Antibody Fv design against copper-exporting P-type ATPase A

The site on this Enterobacterales protein, copper-exporting P-type ATPase A, is a mostly polar turn at the end of a helix. Acidic and basic side chains, exposed backbone and a proline lie close together, so a binder must cover the little nonpolar surface available while satisfying the polar groups it buries. All structures and binding effects here come from a prediction model and are plausible guesses, not measurements.

Target sequence: MSQTIDLALDGLSCGHCVKRVKESLEQRPDVELAEVTVTEAHVTGSASAEALIETIKQAGYGARVKPPKRLNRWRSHQSRRKR

Starting Fv: VH: QVQLQESGPGLVKPSETLSLTCTVSGGSMSSWRLFWGWIRQPPGKGLEWIGSIRYSGVTSYNPSLKSRVTISVDTSKNQFSLKMNSMTAADTAVYYCARSIVIILDPSGSSWVLAIDYWGQGTLVTVSS VL: QSALTQPPSVSGAPGQRVAISCTGSSANIGAGHPVHWYQQLPRTAPKLLIYGSNIRPSGVPDRFSGSQSGTSASLVITGLQPEDEADYFCQSLGNNYATNVFGTGTKVTVL

Folding the sequences together gives this model.
């Protein structure tokens, strides 16, 4: 099953860093798409968070799973759409 | 059913650029689970992976060849290609194009393999003056 | 990237068992990367014989089997037949998931 994992990134300062992280992630066979900014990555595929973090570390940067956002607001948005 | 066919010149002069095209028939290239690759085999020797490309344009290359290799894809023509600069006699080999596929082994998707499931017939490229 | 190591050749009489080793390192086979096997008959392209260490694609006889443990993998051919005379290559992902590594190849001779 394809899933999206949200990561916070450390050590990126420019577009070249973003491109390098995106390429490193998207070269993985278990990654479909990586949407990368200076501060975060949203990775779609079947790769585990641990595997993605290690890939980013091997590229020379830091990563961690993002803290839970207020999913109630996002979930409430979806629920209201269905009401 | 899926078939791959290499095309390009069989003779290349030293220092020149090799250009090969692989034409894919019997299937679509447009899946993130597919990798389109090049492998070579010098006469009487083993297989060497050159690199691969996904339909999105994302590439991976053998580090020992990366400085002189470019792989590209044109999904509208069902083709992908290899360019290799600065050819020498050591690059004389049969060149294969190939398809690799991600095979998911469990429902969670955490167990998978990447295997070459189709090969072209190969084309001999000789580097000679 | 270092090639996976295979014996250059093995031989057996028809009906016998032969085994082909494939030795890697902690960066590939030892990291749990699955091993695939390809058969290359004389003057032909390789074809997939075993994937995922031990899975036979449709059409591959059950006399071919594979296994993987530690930093090594093995392909076993039982009931060796004359048509099994070919070159055999193992393959795994490299020291990261972005690259591929082939074995050095083994010629199987049927006596």
């Amino acid at each position: 099953m394809s899933q999206t994992i949200d990561l916070a990134l450390d050590g990126l300062s420019c577009g070249h860093c973003v491109k390098r992280v995106k390429e490193s992630l998207e070269q993985r066979p278990d990654v479909e798409l990586a949407e990368v900014t200076v501060t975060e990555a949203h990775v779609t595929g079947s790769a585990s968070a641990e595997a993605l973090i290690e890939t980013i570390k091997q590229a020379g940067y830091g990563a961690r799973v993002k803290p839970p956002k207020r999913l109630n607001r996002w979930r409430s948005h979806q629920s209201r759409r269905k009401r | 059913q899926v078939q791959l066919q290499e095309s390009g010149p069989g003779l290349v002069k030293p220092s020149e650029t090799l250009s090969l095209t692989c034409t894919v028939s019997g299937g679509s290239m447009s899946s993130w689970r597919l990798f389109w690759g090049w492998i070579r085999q010098p006469p009487g020797k083993g297989l060497e992976w050159i690199g691969s490309i996904r339909y999105s344009g994302v590439t991976s290359y053998n580090p020992s060849l990366k400085s002189r290799v470019t792989i590209s894809v044109d999904t509208s023509k069902n083709q992908f290609s290899l360019k290799m600069n600065s050819m020498t006699a050591a690059d004389t080999a049969v060149y294969y194009c190939a398809r690799s596929i991600v095979i998911i082994l469990d429902p969670s998707g955490s167990s998978w393999v990447l295997a070459i499931d189709y090969w072209g017939q190969g084309t001999l490229v000789t580097v000679s003056s | 990237q270092s090639a996976l190591t295979q014996p250059p050749s093995v031989s057996g009489a028809p009906g016998q068992r032969v085994a082909i080793s494939c030795t890697g390192s902690s960066a590939n086979i030892g990291a749990g990367h699955p091993v695939h096997w390809y058969q290359q008959l004389p003057r032909t392209a390789p074809k997939l014989l075993i994937y995922g260490s031990n899975i036979r694609p449709s059409g591959v006889p059950d006399r071919f089997s594979g296994s993987q443990s530690g930093t090594s993998a093995s392909l076993v051919i039982t009931g060796l037949q004359p048509e099994d005379e070919a070159d055999y290559f193992c393959q795994s992902l490299g020291n990261n998931y972005a690259t591929n590594v082939f074995g050095t190849g083994t010629k199987v001779t049927v006596l």

Antibody residues are marked HC (heavy chain) or LC (light chain) and numbered sequentially along each chain; unmarked residues belong to the target. Each mutant is compared with the parent sequence, the best design up to that point.

Mutant 1. LC Y97→I with LC A98→D makes a far poorer predicted binder. In the parent, LC Y97 lies against R28 and P29, and LC A98 against Q27. The model cannot place the mutant reliably. Losing the ring and putting a charge in a small nonpolar contact are both possible causes.

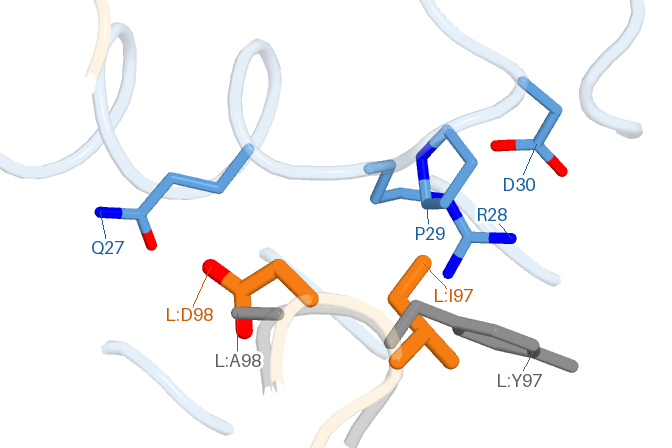
LC Y97→I and LC A98→D overlaid on the parent pose near Q27, R28, P29 and D30, with old side chains gray, new ones orange and target residues blue. Each close-up shows one of several predicted models, with close polar atoms joined by dashes; the text follows the consensus of the predictions, so the two can differ.

Mutant 2. With HC G109→S and LC Y97→D, computed binding goes down sharply. HC G109 makes a backbone hydrogen bond to S46, and serine may restrict that loop's shape. Aspartate complements R28 in charge but cannot cover P29 as tyrosine does. With the pose uncertain, neither explanation can be checked.

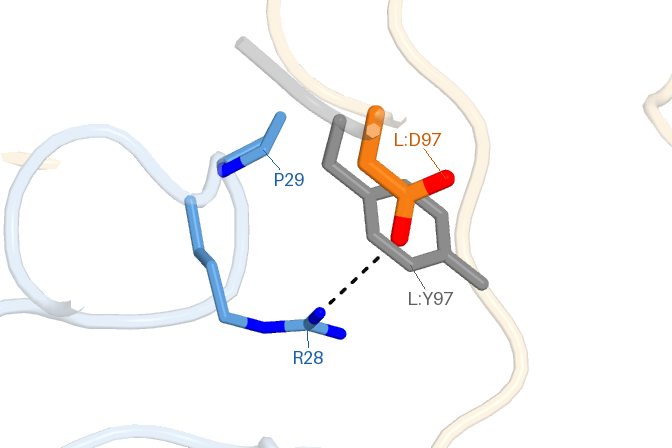
LC Y97→D beside R28 and P29.

Mutant 3. The pair HC F35→V and LC Y97→S is much less likely to bind, by the model, and yields no dependable pose. Both original rings touch P29. Proline sits well against aromatic faces, so shrinking both probably leaves it poorly enclosed.

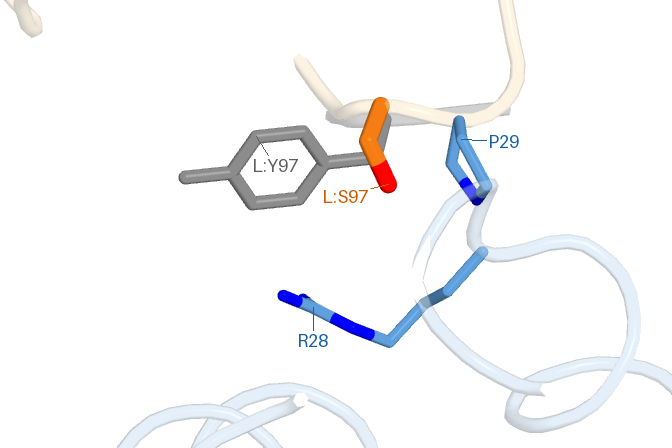
LC Y97→S overlaid on the parent pose near R28 and P29.

Mutant 4. LC Y97→E alone is expected to be a weaker binder. Glutamate could pair with R28, but the model finds no convincing arrangement. In this parent, the charge apparently does not repay the loss of tyrosine's contacts with R28 and P29.

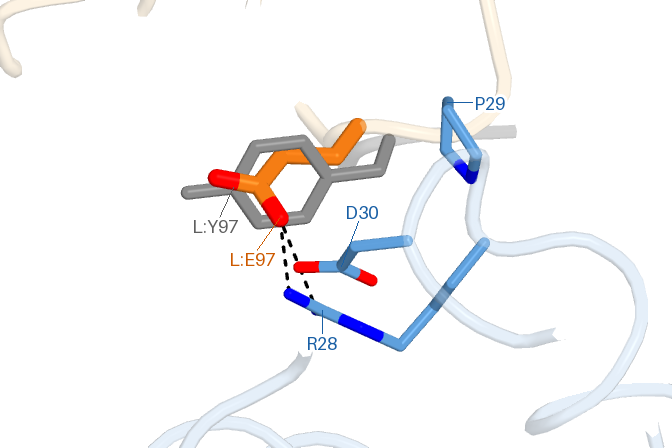
LC Y97→E near R28, P29 and D30.

Mutant 5. HC R54→K with HC T59→L leaves computed binding about level. The arginine hydrogen-bonds to the backbone of E26, R28, P29 and V31; lysine keeps the bonds to E26 and V31. HC L59 retains the bond to Q27, which uses backbone and so need not depend on threonine. Neither mutation is kept.

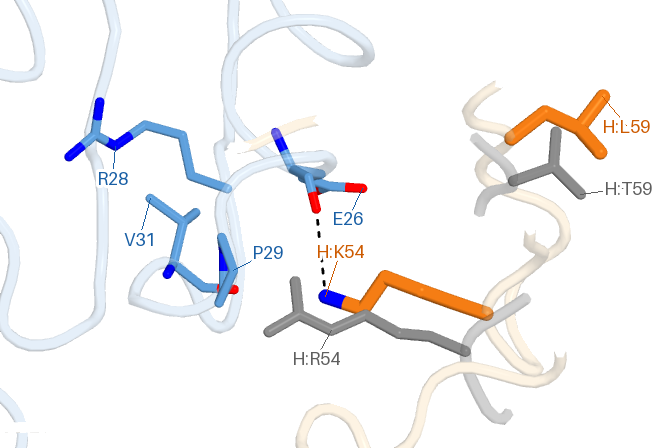
HC R54→K and HC T59→L with E26, R28, P29 and V31.

Mutant 6. Combining HC G109→D and HC L114→N gives a poorer predicted binder, with no settled pose. Aspartate may disturb the glycine's backbone bond to S46, while asparagine replaces leucine's nonpolar contact with P29 by an amide that proline's ring cannot satisfy. Either could be responsible.

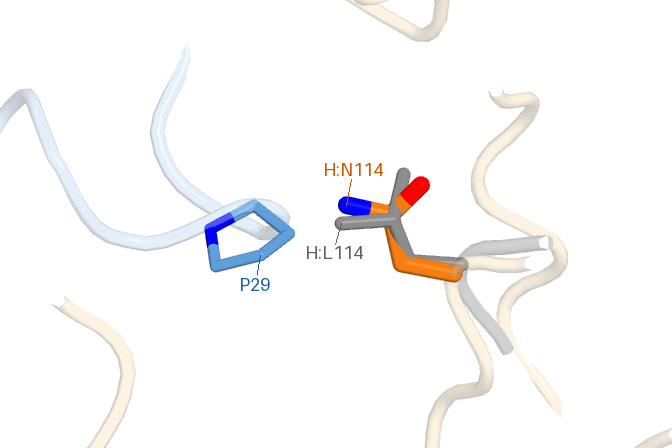
HC L114→N beside P29.

Mutant 7. HC V58→H sends computed binding far down. Valine rests against E26 and Q27 at the helix end. The mutant's placement is unreliable, but a larger, more polar ring plausibly does not fit there.

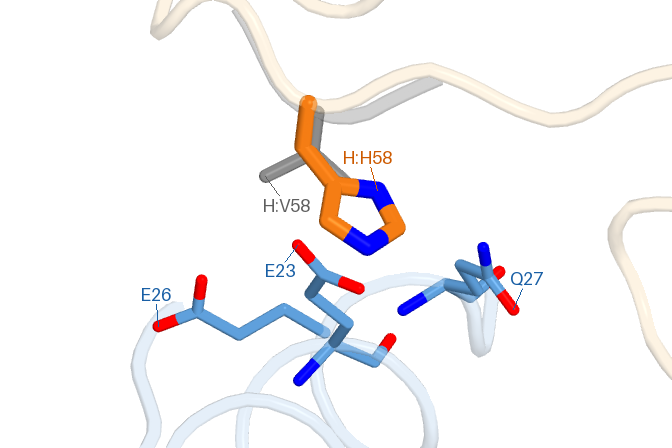
HC V58→H overlaid on the parent pose near E23, E26 and Q27.

Mutant 8. HC R54→K with HC V102→L is expected to be a stronger binder. Lysine bonds only to the V31 backbone here, leucine keeps valine's contact with P29, and HC W32 gains a contact with G45. Since lysine brought no gain in mutant 5, fuller packing by leucine is a reasonable guess, though it is not tested alone. Both mutations enter the parent sequence.

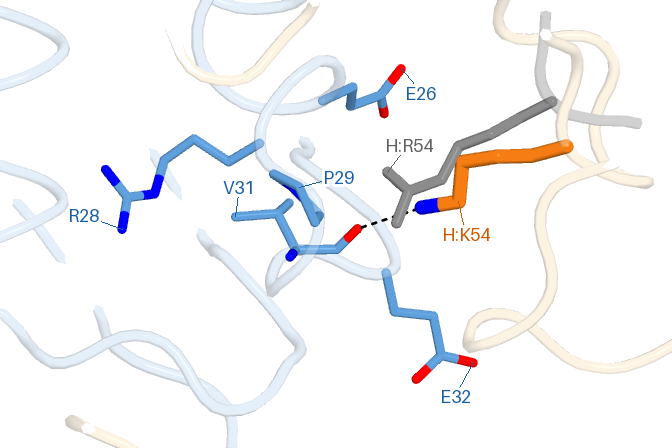
HC R54→K with E26, R28, P29, V31 and E32.

Mutant 9. After HC W32→F and LC A98→G, the Fv is far less likely to bind, by the model. Tryptophan spans D30, V31, E32 and G45, and alanine meets Q27. Both replacements remove surface, and glycine may also loosen its loop, but no trustworthy pose shows which matters.

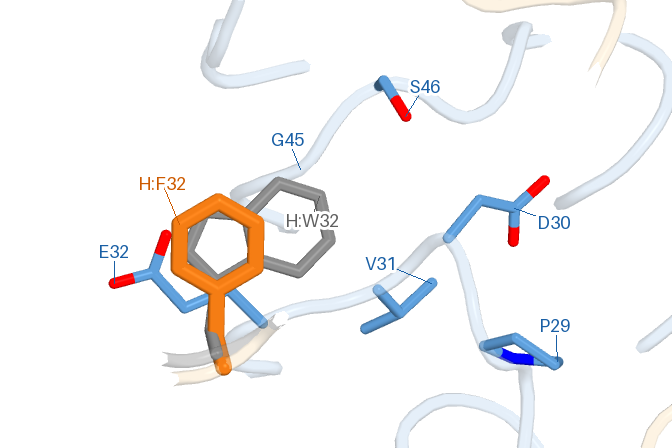
HC W32→F near P29, D30, V31, E32, G45 and S46.

Mutant 10. LC A98→S is about as likely to bind as the parent, by the model. Serine only grazes Q27, where alanine makes fuller contact, so the position seems to tolerate a small polar group. Alanine stays.

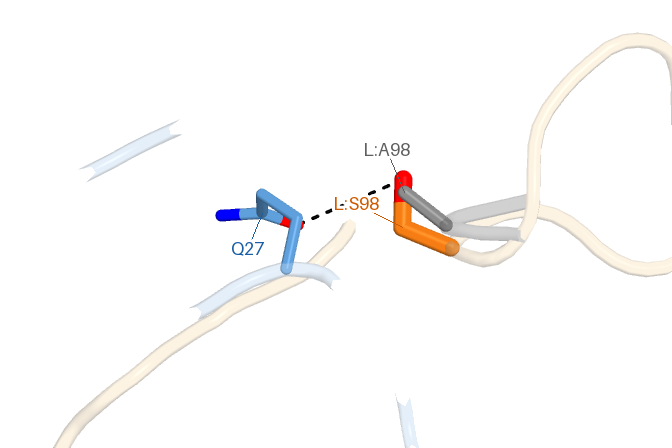
LC A98→S beside Q27.

Mutant 11. Computed binding goes down with HC W32→F and HC K54→R. Phenylalanine merely brushes E32, giving up tryptophan's broad contact from D30 to E32 and with G45. Arginine keeps the V31 backbone bond and also bonds to and touches P29. The contacts point toward the smaller ring as the cost, though the mutations are not separated.

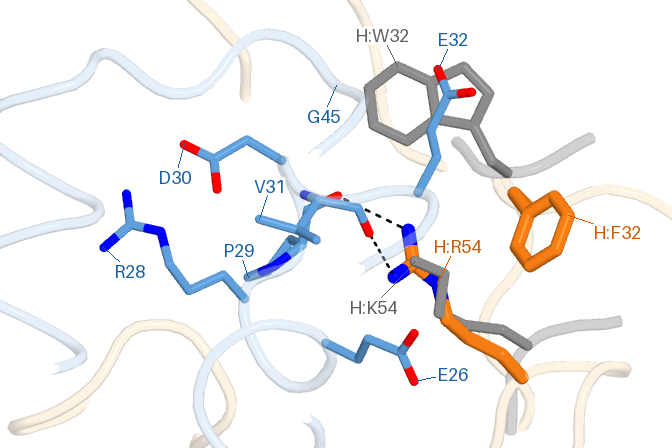
HC W32→F and HC K54→R with E26, R28, P29, D30, V31, E32 and G45.

Mutant 12. HC K54→Y plus HC I104→V is a much poorer predicted binder, and its position on the target is unresolved. HC I104 only skims S46, whereas HC K54 bonds to the V31 backbone. A rigid, neutral tyrosine may be unable to reach the carbonyl as a flexible cation does, making it the likelier cause.

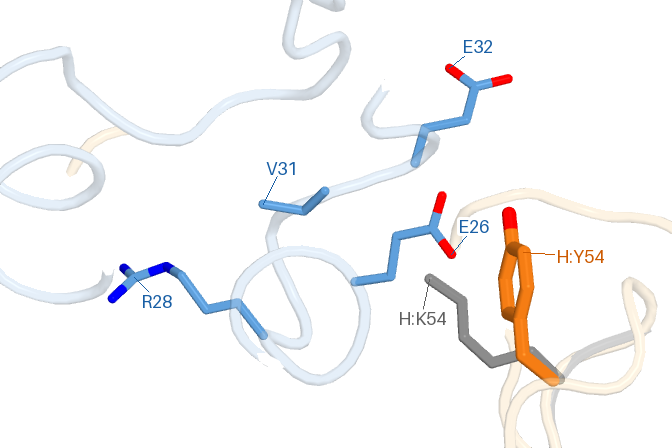
HC K54→Y overlaid on the parent pose near E26, R28, V31 and E32.

Mutant 13. HC F35→H is more likely to bind, by the model. Histidine keeps a flat ring against P29, while LC Y97 loses its P29 contact but stays on R28. A smaller, more polar ring may suit these polar surroundings, although the contacts do not explain the gain. The mutation is carried forward.

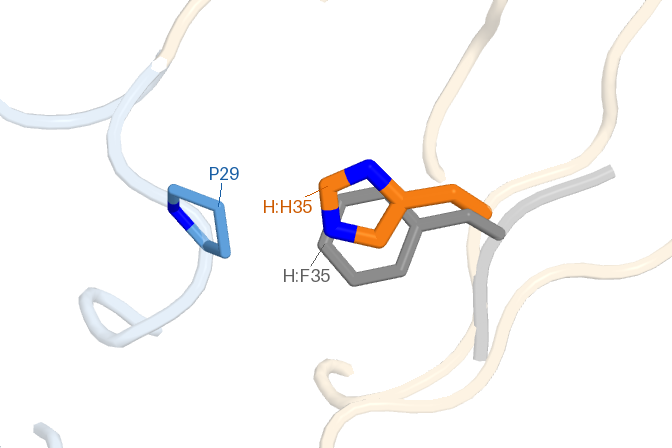
HC F35→H beside P29.

Mutant 14. HC R33→Y with HC L102→M is expected to be a far weaker binder, and no firm pose emerges. The arginine has only a glancing contact with M1, while leucine lies against P29. Flexible methionine may hold the proline less well, or losing a positive charge near this acidic site may hurt.

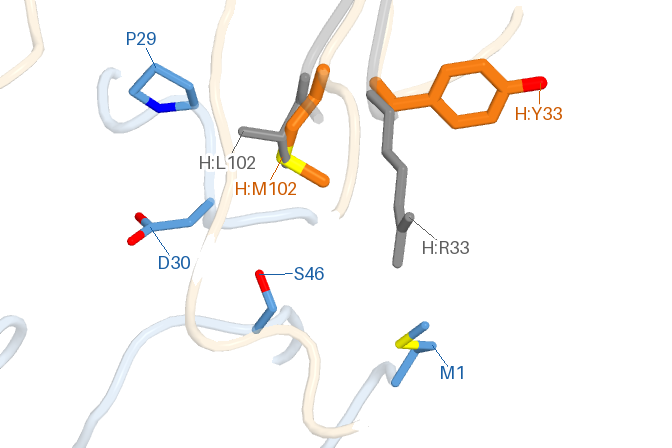
HC L102→M and HC R33→Y with M1, P29, D30 and S46.

Mutant 15. With HC S60→V and LC Y97→E, computed binding goes up. Valine turns a marginal contact with Q27 into a close one, glutamate stays against R28 and adds a salt bridge, and HC I104 settles onto S46. The same glutamate lowered computed binding in mutant 4, but there tyrosine also covered P29. It may be affordable now that this contact is gone, or valine may supply the gain. Both join the parent sequence.

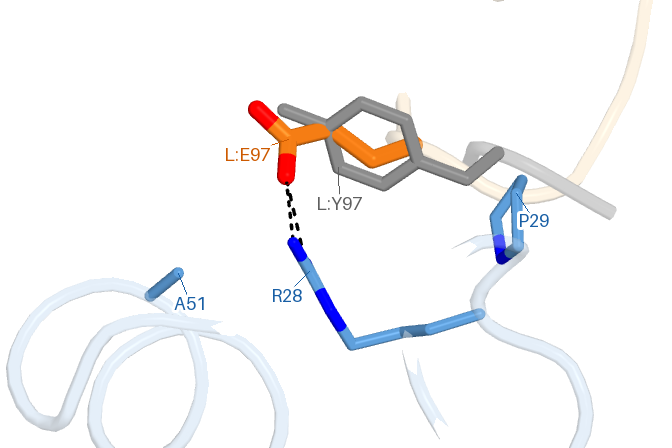
LC Y97→E with R28, P29 and A51.

Mutant 16. The combination of HC K54→L and HC S108→T is much less likely to bind, by the model, which cannot dock it with confidence. In this parent, lysine bonds to the backbone of E26, R28 and V31, which leucine's side chain cannot do. That seems a greater loss than altering HC S108, which hardly reaches S46.

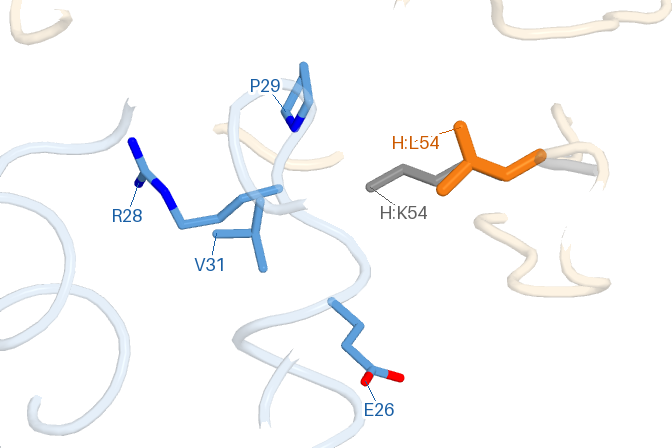
HC K54→L overlaid on the parent pose near E26, R28, P29 and V31.

Mutant 17. LC N96→L is a poorer predicted binder. Both side chains only graze Q58, but neighboring LC E97 loses its close packing against R28. Asparagine may therefore help by shaping the loop.

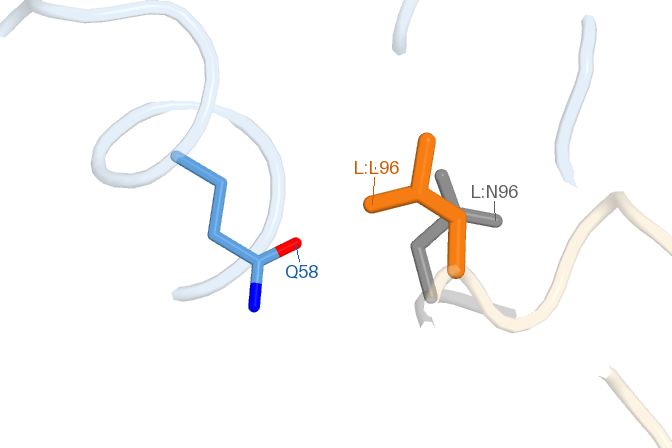
LC N96→L beside Q58.

The best design is mutant 15, which carries HC F35→H, HC R54→K, HC S60→V, HC V102→L and LC Y97→E. It is a far better predicted binder than the starting Fv, with moderate confidence in the modelled interface.

Final Fv: VH: QVQLQESGPGLVKPSETLSLTCTVSGGSMSSWRLHWGWIRQPPGKGLEWIGSIKYSGVTVYNPSLKSRVTISVDTSKNQFSLKMNSMTAADTAVYYCARSILIILDPSGSSWVLAIDYWGQGTLVTVSS VL: QSALTQPPSVSGAPGQRVAISCTGSSANIGAGHPVHWYQQLPRTAPKLLIYGSNIRPSGVPDRFSGSQSGTSASLVITGLQPEDEADYFCQSLGNNEATNVFGTGTKVTVL

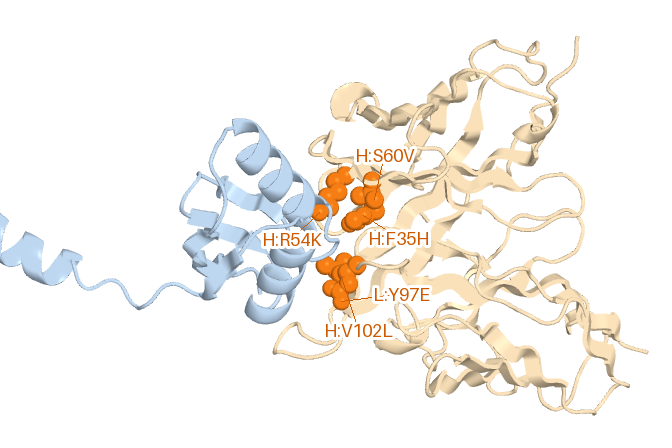
The final complex, with the target pale blue, the Fv pale orange and side chains that differ from the start as orange spheres.

The predictions favor enclosing P29 with rings and branched nonpolar side chains: HC H35, HC L102, HC W112 and HC L114, with HC W112 also hydrogen-bonding to D30. They favor a flexible cation at HC 54, lysine or arginine, for the exposed backbone of the turn, and a broad tryptophan at HC 32 across D30, V31, E32 and G45. Compact side chains at HC 58, HC 60 and LC 98 suit Q27, which also takes a backbone bond from HC 59. Glutamate at LC 97 can pair with R28, but is favored only alongside the other retained mutations.

The predictions argue against histidine at HC 58 and leucine at LC 96. With less certainty, because these mutations come in pairs, they also discourage an uncharged residue at HC 54, a smaller ring at HC 32, replacing HC G109 and stripping away the cover around P29.